Editing a minibinder against an ERCC4 domain-containing protein

The target, all or part of an ERCC4 domain-containing protein from Thermoproteaceae: MQVIVDSREYRSDVVRYIKEAGCQTIQRQLDVGDYIAGRFIIERKSANDFLSSIVDGRLFDQITRLKASGLKPLLIVEGDLWEAVEYRGVHPNAVLGAQISALRMGLSIIYTPSPERTGHAICIAARQSEREGGIRIPHVKGRSLREQQLALLTALPGVGVKTAEALLKKYGTPLNALNNYYNWPLSEKALAKIRRILGERYEEGGGGLTQYL

The starting design, a 92-residue minibinder: MFERLFDLMGLSESEREAFTRLLEKVIDLAASGDEDLQRKGARRMFSILMMFAIDPDDPDRMRAFLQIVLEVFSGNQEVLQEALDATEYYLQ

Here is the predicted structure of the unmutated complex.
Amino acid sequence: MQVIVDSREYRSDVVRYIKEAGCQTIQRQLDVGDYIAGRFIIERKSANDFLSSIVDGRLFDQITRLKASGLKPLLIVEGDLWEAVEYRGVHPNAVLGAQISALRMGLSIIYTPSPERTGHAICIAARQSEREGGIRIPHVKGRSLREQQLALLTALPGVGVKTAEALLKKYGTPLNALNNYYNWPLSEKALAKIRRILGERYEEGGGGLTQYL
Amino acid sequence: MFERLFDLMGLSESEREAFTRLLEKVIDLAASGDEDLQRKGARRMFSILMMFAIDPDDPDRMRAFLQIVLEVFSGNQEVLQEALDATEYYLQ
Repeated sequence: MQVIVDSREYRSDVVRYIKEAGCQTIQRQLDVGDYIAGRFIIERKSANDFLSSIVDGRLFDQITRLKASGLKPLLIVEGDLWEAVEYRGVHPNAVLGAQISALRMGLSIIYTPSPERTGHAICIAARQSEREGGIRIPHVKGRSLREQQLALLTALPGVGVKTAEALLKKYGTPLNALNNYYNWPLSEKALAKIRRILGERYEEGGGGLTQYL
Repeated sequence: MFERLFDLMGLSESEREAFTRLLEKVIDLAASGDEDLQRKGARRMFSILMMFAIDPDDPDRMRAFLQIVLEVFSGNQEVLQEALDATEYYLQ
């Protein structure tokens, strides 16, 4: 199991514990994140740094940069978060709200009590990624071809996974299935919605802040 | 200035007190003559949006939040646009 460690983190106690957990470490200079383990790009923060990043707004910038890597963003908050919240006097609901927003924005968050547990968690993440059903070297960013084909059809209203599989079996390709959408075993209401999605011109600029102004 | 949003959110007295302090700091930063401090204020304003966890599908709460953003950052169009861009990213 190999874990990539950013140059700024390589002297931390966490690296020692990654090695003790049975993972090998490779030092690299990373543009973003502290560790790469399997499919995860990992940021490590103390509980106090996490609270500071919420208050001063750095957490948003970090989420954006981690997502841009194309890996799964994972934040490890190390230490006792709620002790830090009490000591610093930050309102608990503000901290809870920020965590819920971060999760909605695609950041996974776990909590560890110490650098030892942080190192163990990183190594577990690396091992679990290698053990995901079958070995798939491009697990880093991609869905399988099959999964992408299913996702394309299931994005349409009234099309669940069972229907999408049946359509792909019958028509062979998503393109052929889409060209025959008028023959799909769906209600007229669902077919009308699909016809609009497939047939209407793309309009730029909808759905942004203008809907509120 | 903040009361409409606080009412829409159903905030408790202690929440209102805490968020008022955060918003007053943002106003102070935005009213400075220093563009770097204004950008710091915009970043903090986005963090307040995250703390509120406003549902993107709640147009009344989002409108009330955006009205505050527009009022607070009206003095620098570049910083205002940065605050608006961050808010748009939140909606994704």

The site on the target is mostly helical. Its nonpolar residues I54, F60, A94, A98, A102 and M105 are accompanied by the polar or charged D56, D61, H91, N93, S101 and R104. Binder helix 2 lies by target H91, helix 3 crosses the nonpolar surface, and helix 5 meets target F60, R104 and M105. The binder also touches L209 and Y212 in the target's C-terminal tail.

All structures and outcomes here come from computation, and none has been measured in an experiment. Each round edits the parent sequence, meaning the best design so far, and is judged against it.

Round 1. What does E15T+P56I do to the starting design? Result: The pair is predicted to weaken binding greatly. Binder E15 in helix 2 touches target H91 and hydrogen-bonds to target N93, whereas the shorter threonine bonds to H91 and no longer reaches N93. In the binder's loop, I56 keeps proline's backbone hydrogen bond to target Y212 but loses target R104. Binder S14 and A18 also let go of H91, and new contacts from binder M50 and Y90 apparently fail to compensate.

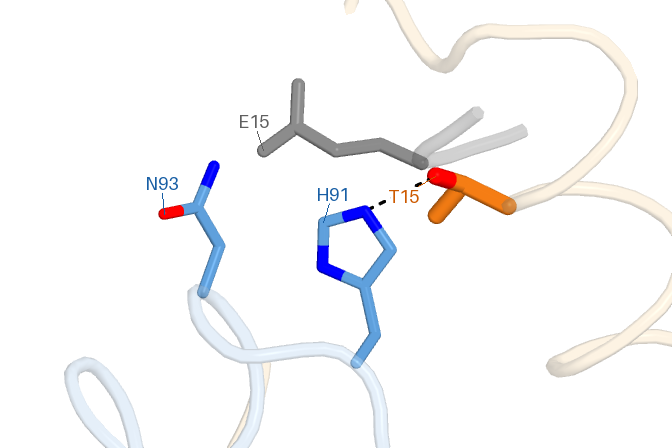
E15T beside target H91 and N93, with the old side chain gray, the new one orange and target residues blue. The close-ups each come from a single predicted structure, whose polar contacts are dashed; only those that persist from model to model count as bonds in the text.

Round 2. How does P56W+L66F fare? Result: It is predicted to weaken binding sharply. In the parent sequence, P56 rests against target R104, and L66 in helix 4 meets target L209 and Y212. The variant cannot be placed reliably on the target. Two aromatic rings may crowd these spots, or the loop may miss proline's rigidity, but the edits cannot be judged separately.

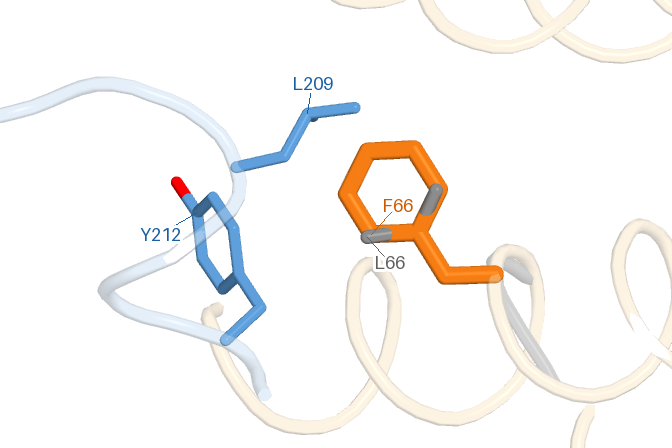
L66F with target L209 and Y212, overlaid on the parent sequence's pose.

Round 3. What follows from S14A+F19R in helix 2? Result: These edits are predicted to weaken binding by a wide margin. Binder S14 hydrogen-bonds to target H91, and binder F19 lies against target A94. Alanine has no hydroxyl, and arginine brings charge to a nonpolar contact. Either could explain the loss, though there is no dependable model of the new complex to check.

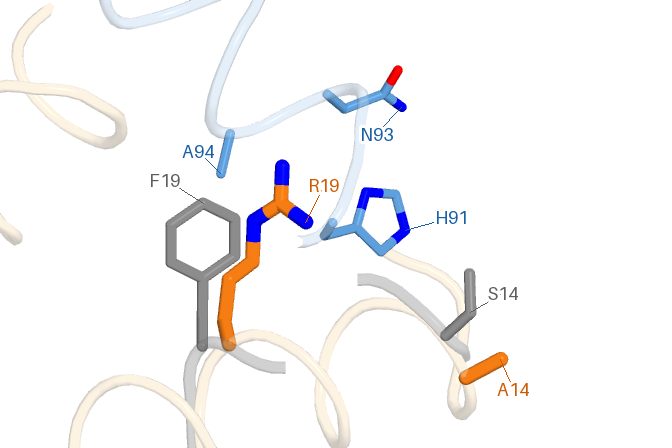
S14A+F19R with target H91, N93 and A94, overlaid on the parent sequence's pose.

Round 4. What is the effect of R44D+L84A? Result: A large weakening of binding is predicted, and the binder's position becomes uncertain. Binder R44 in helix 3 sits against target D56, so an aspartate there would put like charges together. Binder L84 in helix 5 touches target L209, which alanine may be too short to reach. Their shares in the loss are unknown.

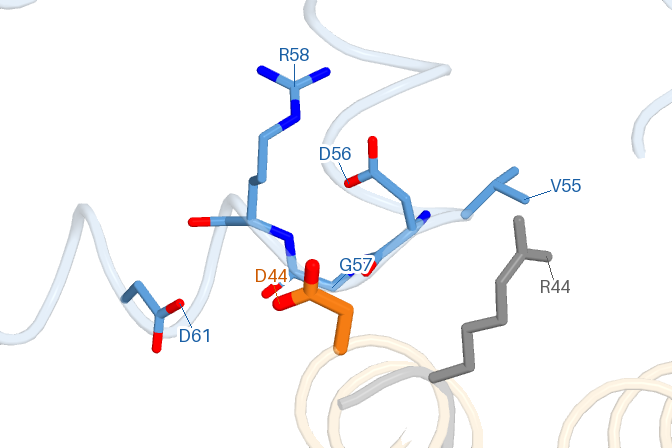
R44D near target D56, R58 and D61, overlaid on the parent sequence's pose.

Round 5. What does P56E do by itself? Result: This edit is predicted to weaken binding severely. Binder P56 contacts target R104 and Y212, while the variant has no clear placement. Glutamate might seem a natural partner for arginine, but proline also restricts the backbone. The loop's shape may matter more here than a possible charge pair.

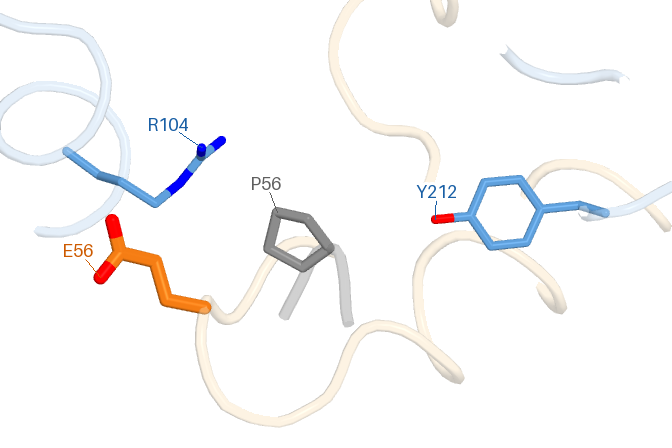
P56E with target R104 and Y212, overlaid on the parent sequence's pose.

Round 6. How does A53T, in the same loop, compare? Result: Binding is predicted to weaken greatly. Binder A53 rests on target G97, a helical residue with no side chain, which allows a very close approach. The branched threonine probably needs more room than this spot offers, although its contacts cannot be modelled with confidence.

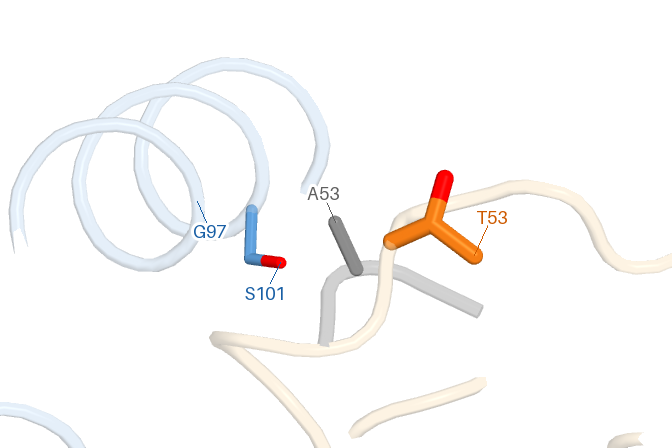
A53T with target G97 and S101, overlaid on the parent sequence's pose.

Round 7. What happens with S47G in helix 3? Result: It is predicted to strengthen binding, and it enters the parent sequence. Serine hydrogen-bonds to the backbone of target I54, whereas glycine only grazes target I54 and G57. Elsewhere, binder M50 gains target F60, binder M51 gains target V55, and target M105 picks up binder Y90 while losing binder F46. Removing the side chain may let the surfaces settle together, outweighing the lost bond and glycine's usual cost in a helix.

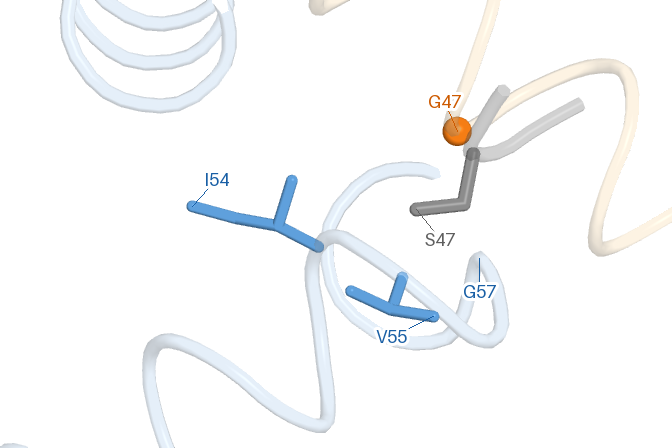
S47G beside target I54, V55 and G57.

Round 8. What does M51Q change? Result: The edit is predicted to weaken binding sharply, leaving no trustworthy bound arrangement. Binder M51 in helix 3 lies among target I54, V55 and A94. Glutamine has a similar reach, but its amide needs hydrogen-bond partners that these side chains cannot supply, so burying it is probably costly.

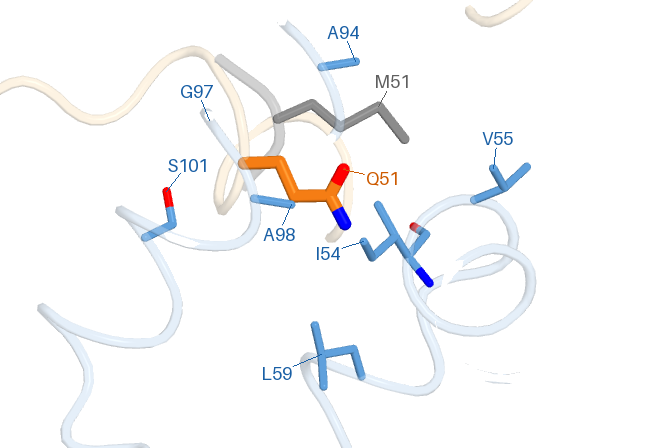
M51Q near target I54, V55, A94 and A98, overlaid on the parent sequence's pose.

Round 9. How does the design respond to Y89E? Result: Binding is predicted to weaken severely. Binder Y89 in helix 5 spans target F60, T64 and M105. Glutamate replaces a broad ring with a charge beside a largely nonpolar patch. That mismatch is a likely cause, though the variant's own contacts remain unresolved.

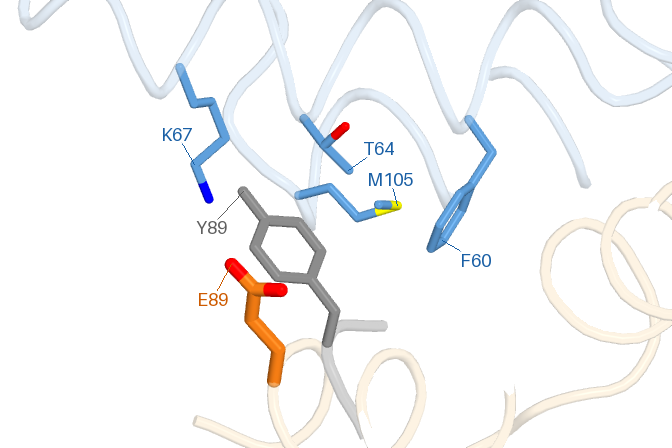
Y89E with target F60, T64, K67 and M105, overlaid on the parent sequence's pose.

Round 10. What comes of F46I in helix 3? Result: It is predicted to weaken binding greatly. Binder F46 meets target F60, one aromatic ring against another, and with isoleucine the binder finds no convincing position. Both side chains are hydrophobic, which suggests that shape or reach matters in this parent sequence.

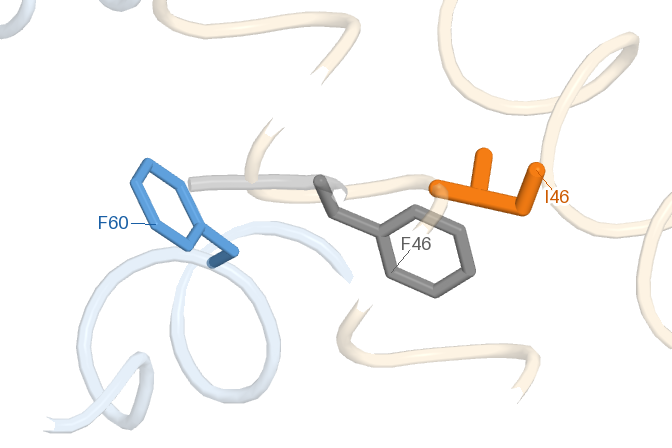
F46I beside target F60.

Round 11. What does A18W do in helix 2? Result: This edit is predicted to strengthen binding, so the parent sequence now carries A18W+S47G. Alanine touches only target H91, while tryptophan covers target V90 as well. Binder Y90 also gains a contact with target F60. The large ring probably helps by burying more of the target's loop.

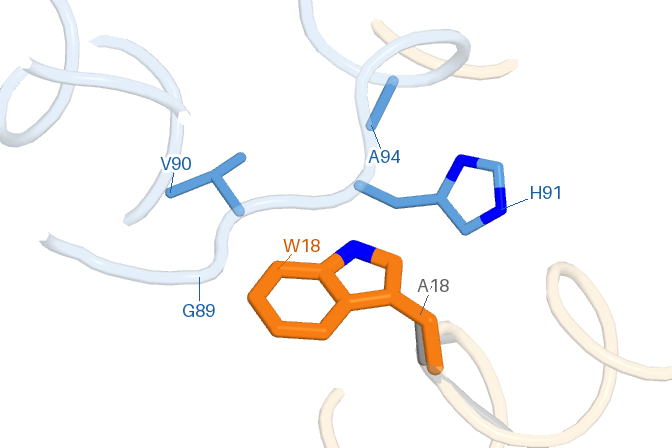
A18W beside target G89, V90, H91 and A94.

Round 12. How does M51H+A53V fare? Result: Together they are predicted to weaken binding by a wide margin, and no reliable complex emerges. Histidine puts a polar ring where binder M51 meets target I54 and A94, and valine adds a branch where binder A53 meets target G97. Rounds 6 and 8 make both edits suspect, but neither is isolated here.

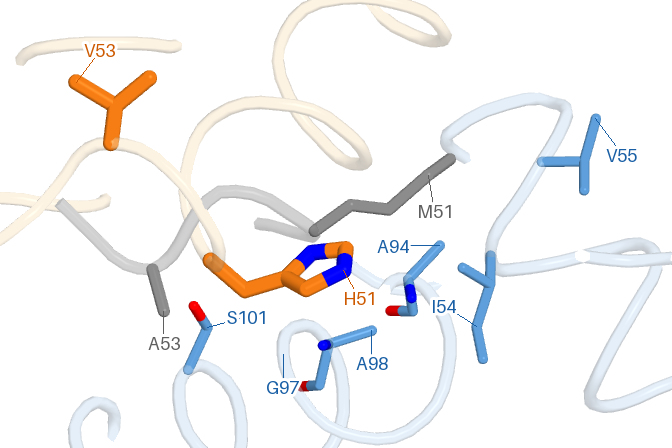
M51H+A53V near target I54, V55, A94 and G97, overlaid on the parent sequence's pose.

Round 13. What does F46I do with W18 now in the binder? Result: Again it is predicted to weaken binding greatly. This time the binder is modelled in a shifted position, where I46 has no consistent hold on target F60 or any other target residue. Binder M51 moves onto target L59 and F60, and W18 reaches target V55, but binder F19, R43 and M50 lose target A94, G57 and L59, respectively. The phenylalanine may help keep helix 3 in register.

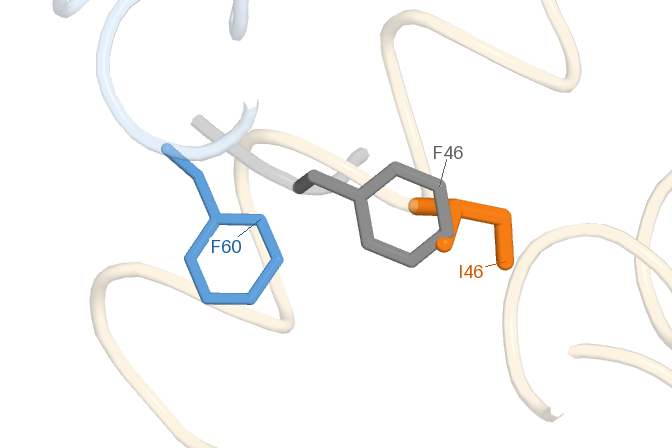
F46I with target F60.

Round 14. How does W18Y compare? Result: Binding is predicted to stay about the same, and the parent sequence keeps W18. Tyrosine preserves the contacts with target V90 and H91 and adds target A94. Either ring seems able to cover this patch, and the added contact brings no clear benefit.

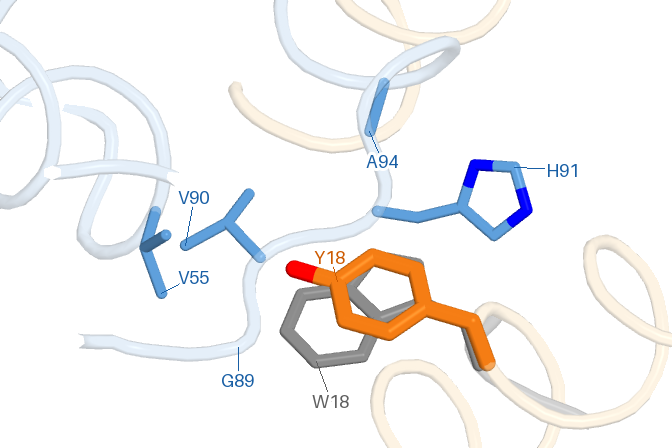
W18Y near target V90, H91 and A94.

Round 15. What is the effect of F46I+L91A? Result: The pair is predicted to strengthen binding, and both edits join the parent sequence. Binder I46 keeps the contact with target F60. In helix 5, binder L91 lies against target Y212, whereas A91 just brushes target R104, and binder P56, P59 and M62 also release Y212. Only L91A separates this variant from that of round 13, so it makes the difference when I46 is present, though it is untested alone. Loosening the hold on the target's tail may let the main surfaces fit better, but the contacts do not explain the gain.

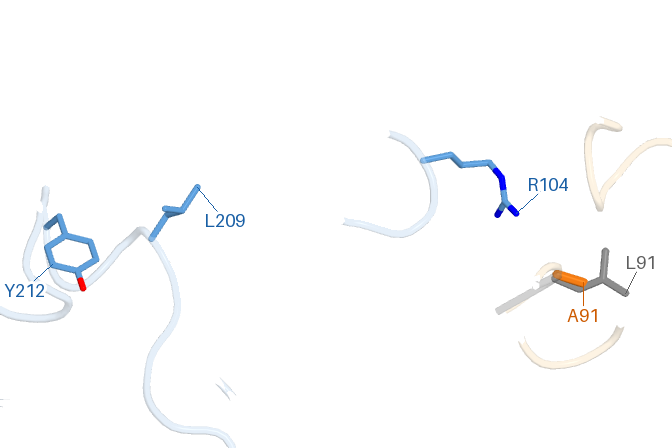
L91A with target R104, L209 and Y212.

Round 16. What happens with A53Y? Result: A large weakening of binding is predicted. Tyrosine puts a bulky ring where the methyl group of binder A53 meets target G97, and the variant cannot be positioned with any certainty. As with threonine and valine, lack of space is a plausible reason.

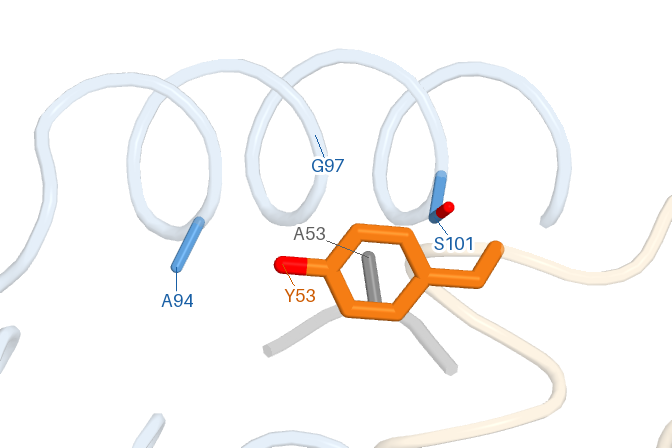
A53Y beside target A94, G97 and S101.

Round 17. What does R43K do in helix 3? Result: It is predicted to leave binding essentially unchanged, so R43 stays. In the current parent sequence, R43 rests against target G57, while lysine forms a salt bridge with target D61. Charge pairs near an interface's edge compete with water, which may be why this one adds little.

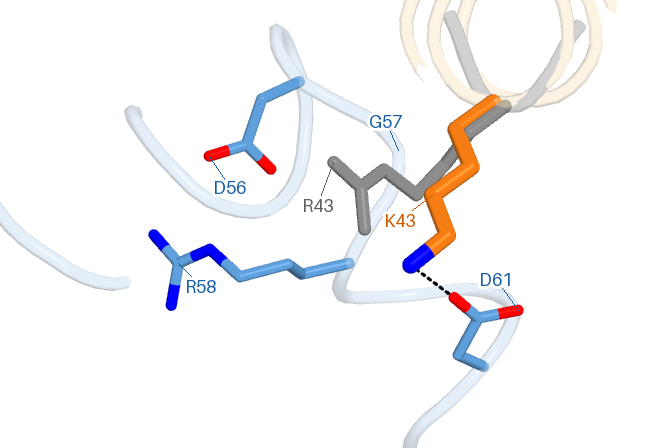
R43K beside target D56, G57, R58 and D61.

Round 18. How does the design respond to E15R+R44V? Result: These edits are predicted to weaken binding sharply, and the bound arrangement is left in doubt. Binder E15 touches target H91 and hydrogen-bonds to target N93, and arginine replaces this acceptor with a longer, positive donor. Valine removes the positive charge that binder R44 holds beside target D56. Either edit, or both, could be responsible.

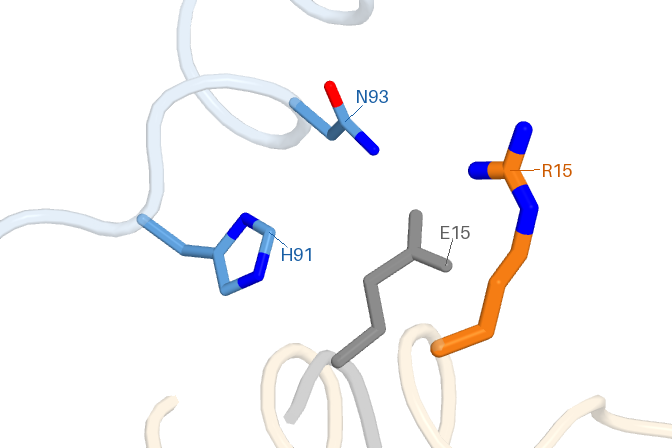
E15R with target H91 and N93, overlaid on the parent sequence's pose.

The best design overall comes from round 15 and carries A18W+F46I+S47G+L91A. Together these edits are predicted to strengthen binding greatly over the start, and the interface is modelled with confidence.

Its sequence: MFERLFDLMGLSESEREWFTRLLEKVIDLAASGDEDLQRKGARRMIGILMMFAIDPDDPDRMRAFLQIVLEVFSGNQEVLQEALDATEYYAQ

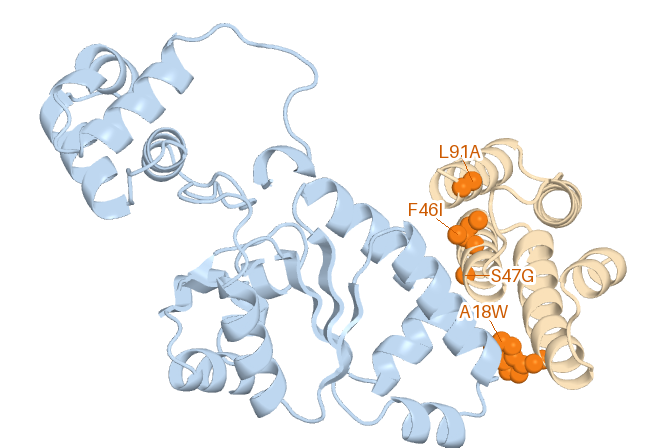
The whole final complex, with the target pale blue, the binder pale orange and the side chains that differ from the start as orange spheres.

The predictions favor a close, nonpolar fit along binder helix 3. Binder M50, never edited here, lies among target L59, F60, A102 and M105 and hydrogen-bonds through its backbone to target A98 and S101. Beside it, position 51 favors methionine over a polar residue against target I54 and A94. Small residues suit the tight spots, with glycine at binder position 47 and alanine at 53, and the loop does best with proline at 56. Target F60 is well served by the ring of binder Y89 and a hydrophobic residue at 46, where isoleucine is favored only together with L91A.

Around that core, the predictions favor a large aromatic side chain at binder position 18, either tryptophan or tyrosine, over target V90 and H91. Binder position 43 accepts arginine or lysine. It is prudent to keep binder S14 and E15 for hydrogen bonds to target H91 and N93, binder F19 against target A94, and binder R44 beside target D56, although the evidence for these comes only from paired edits. The best design does without steady contact with the target's tail. The changes to avoid are added bulk opposite target G97, loss of the loop proline, and polar or charged replacements for binder M51 and Y89.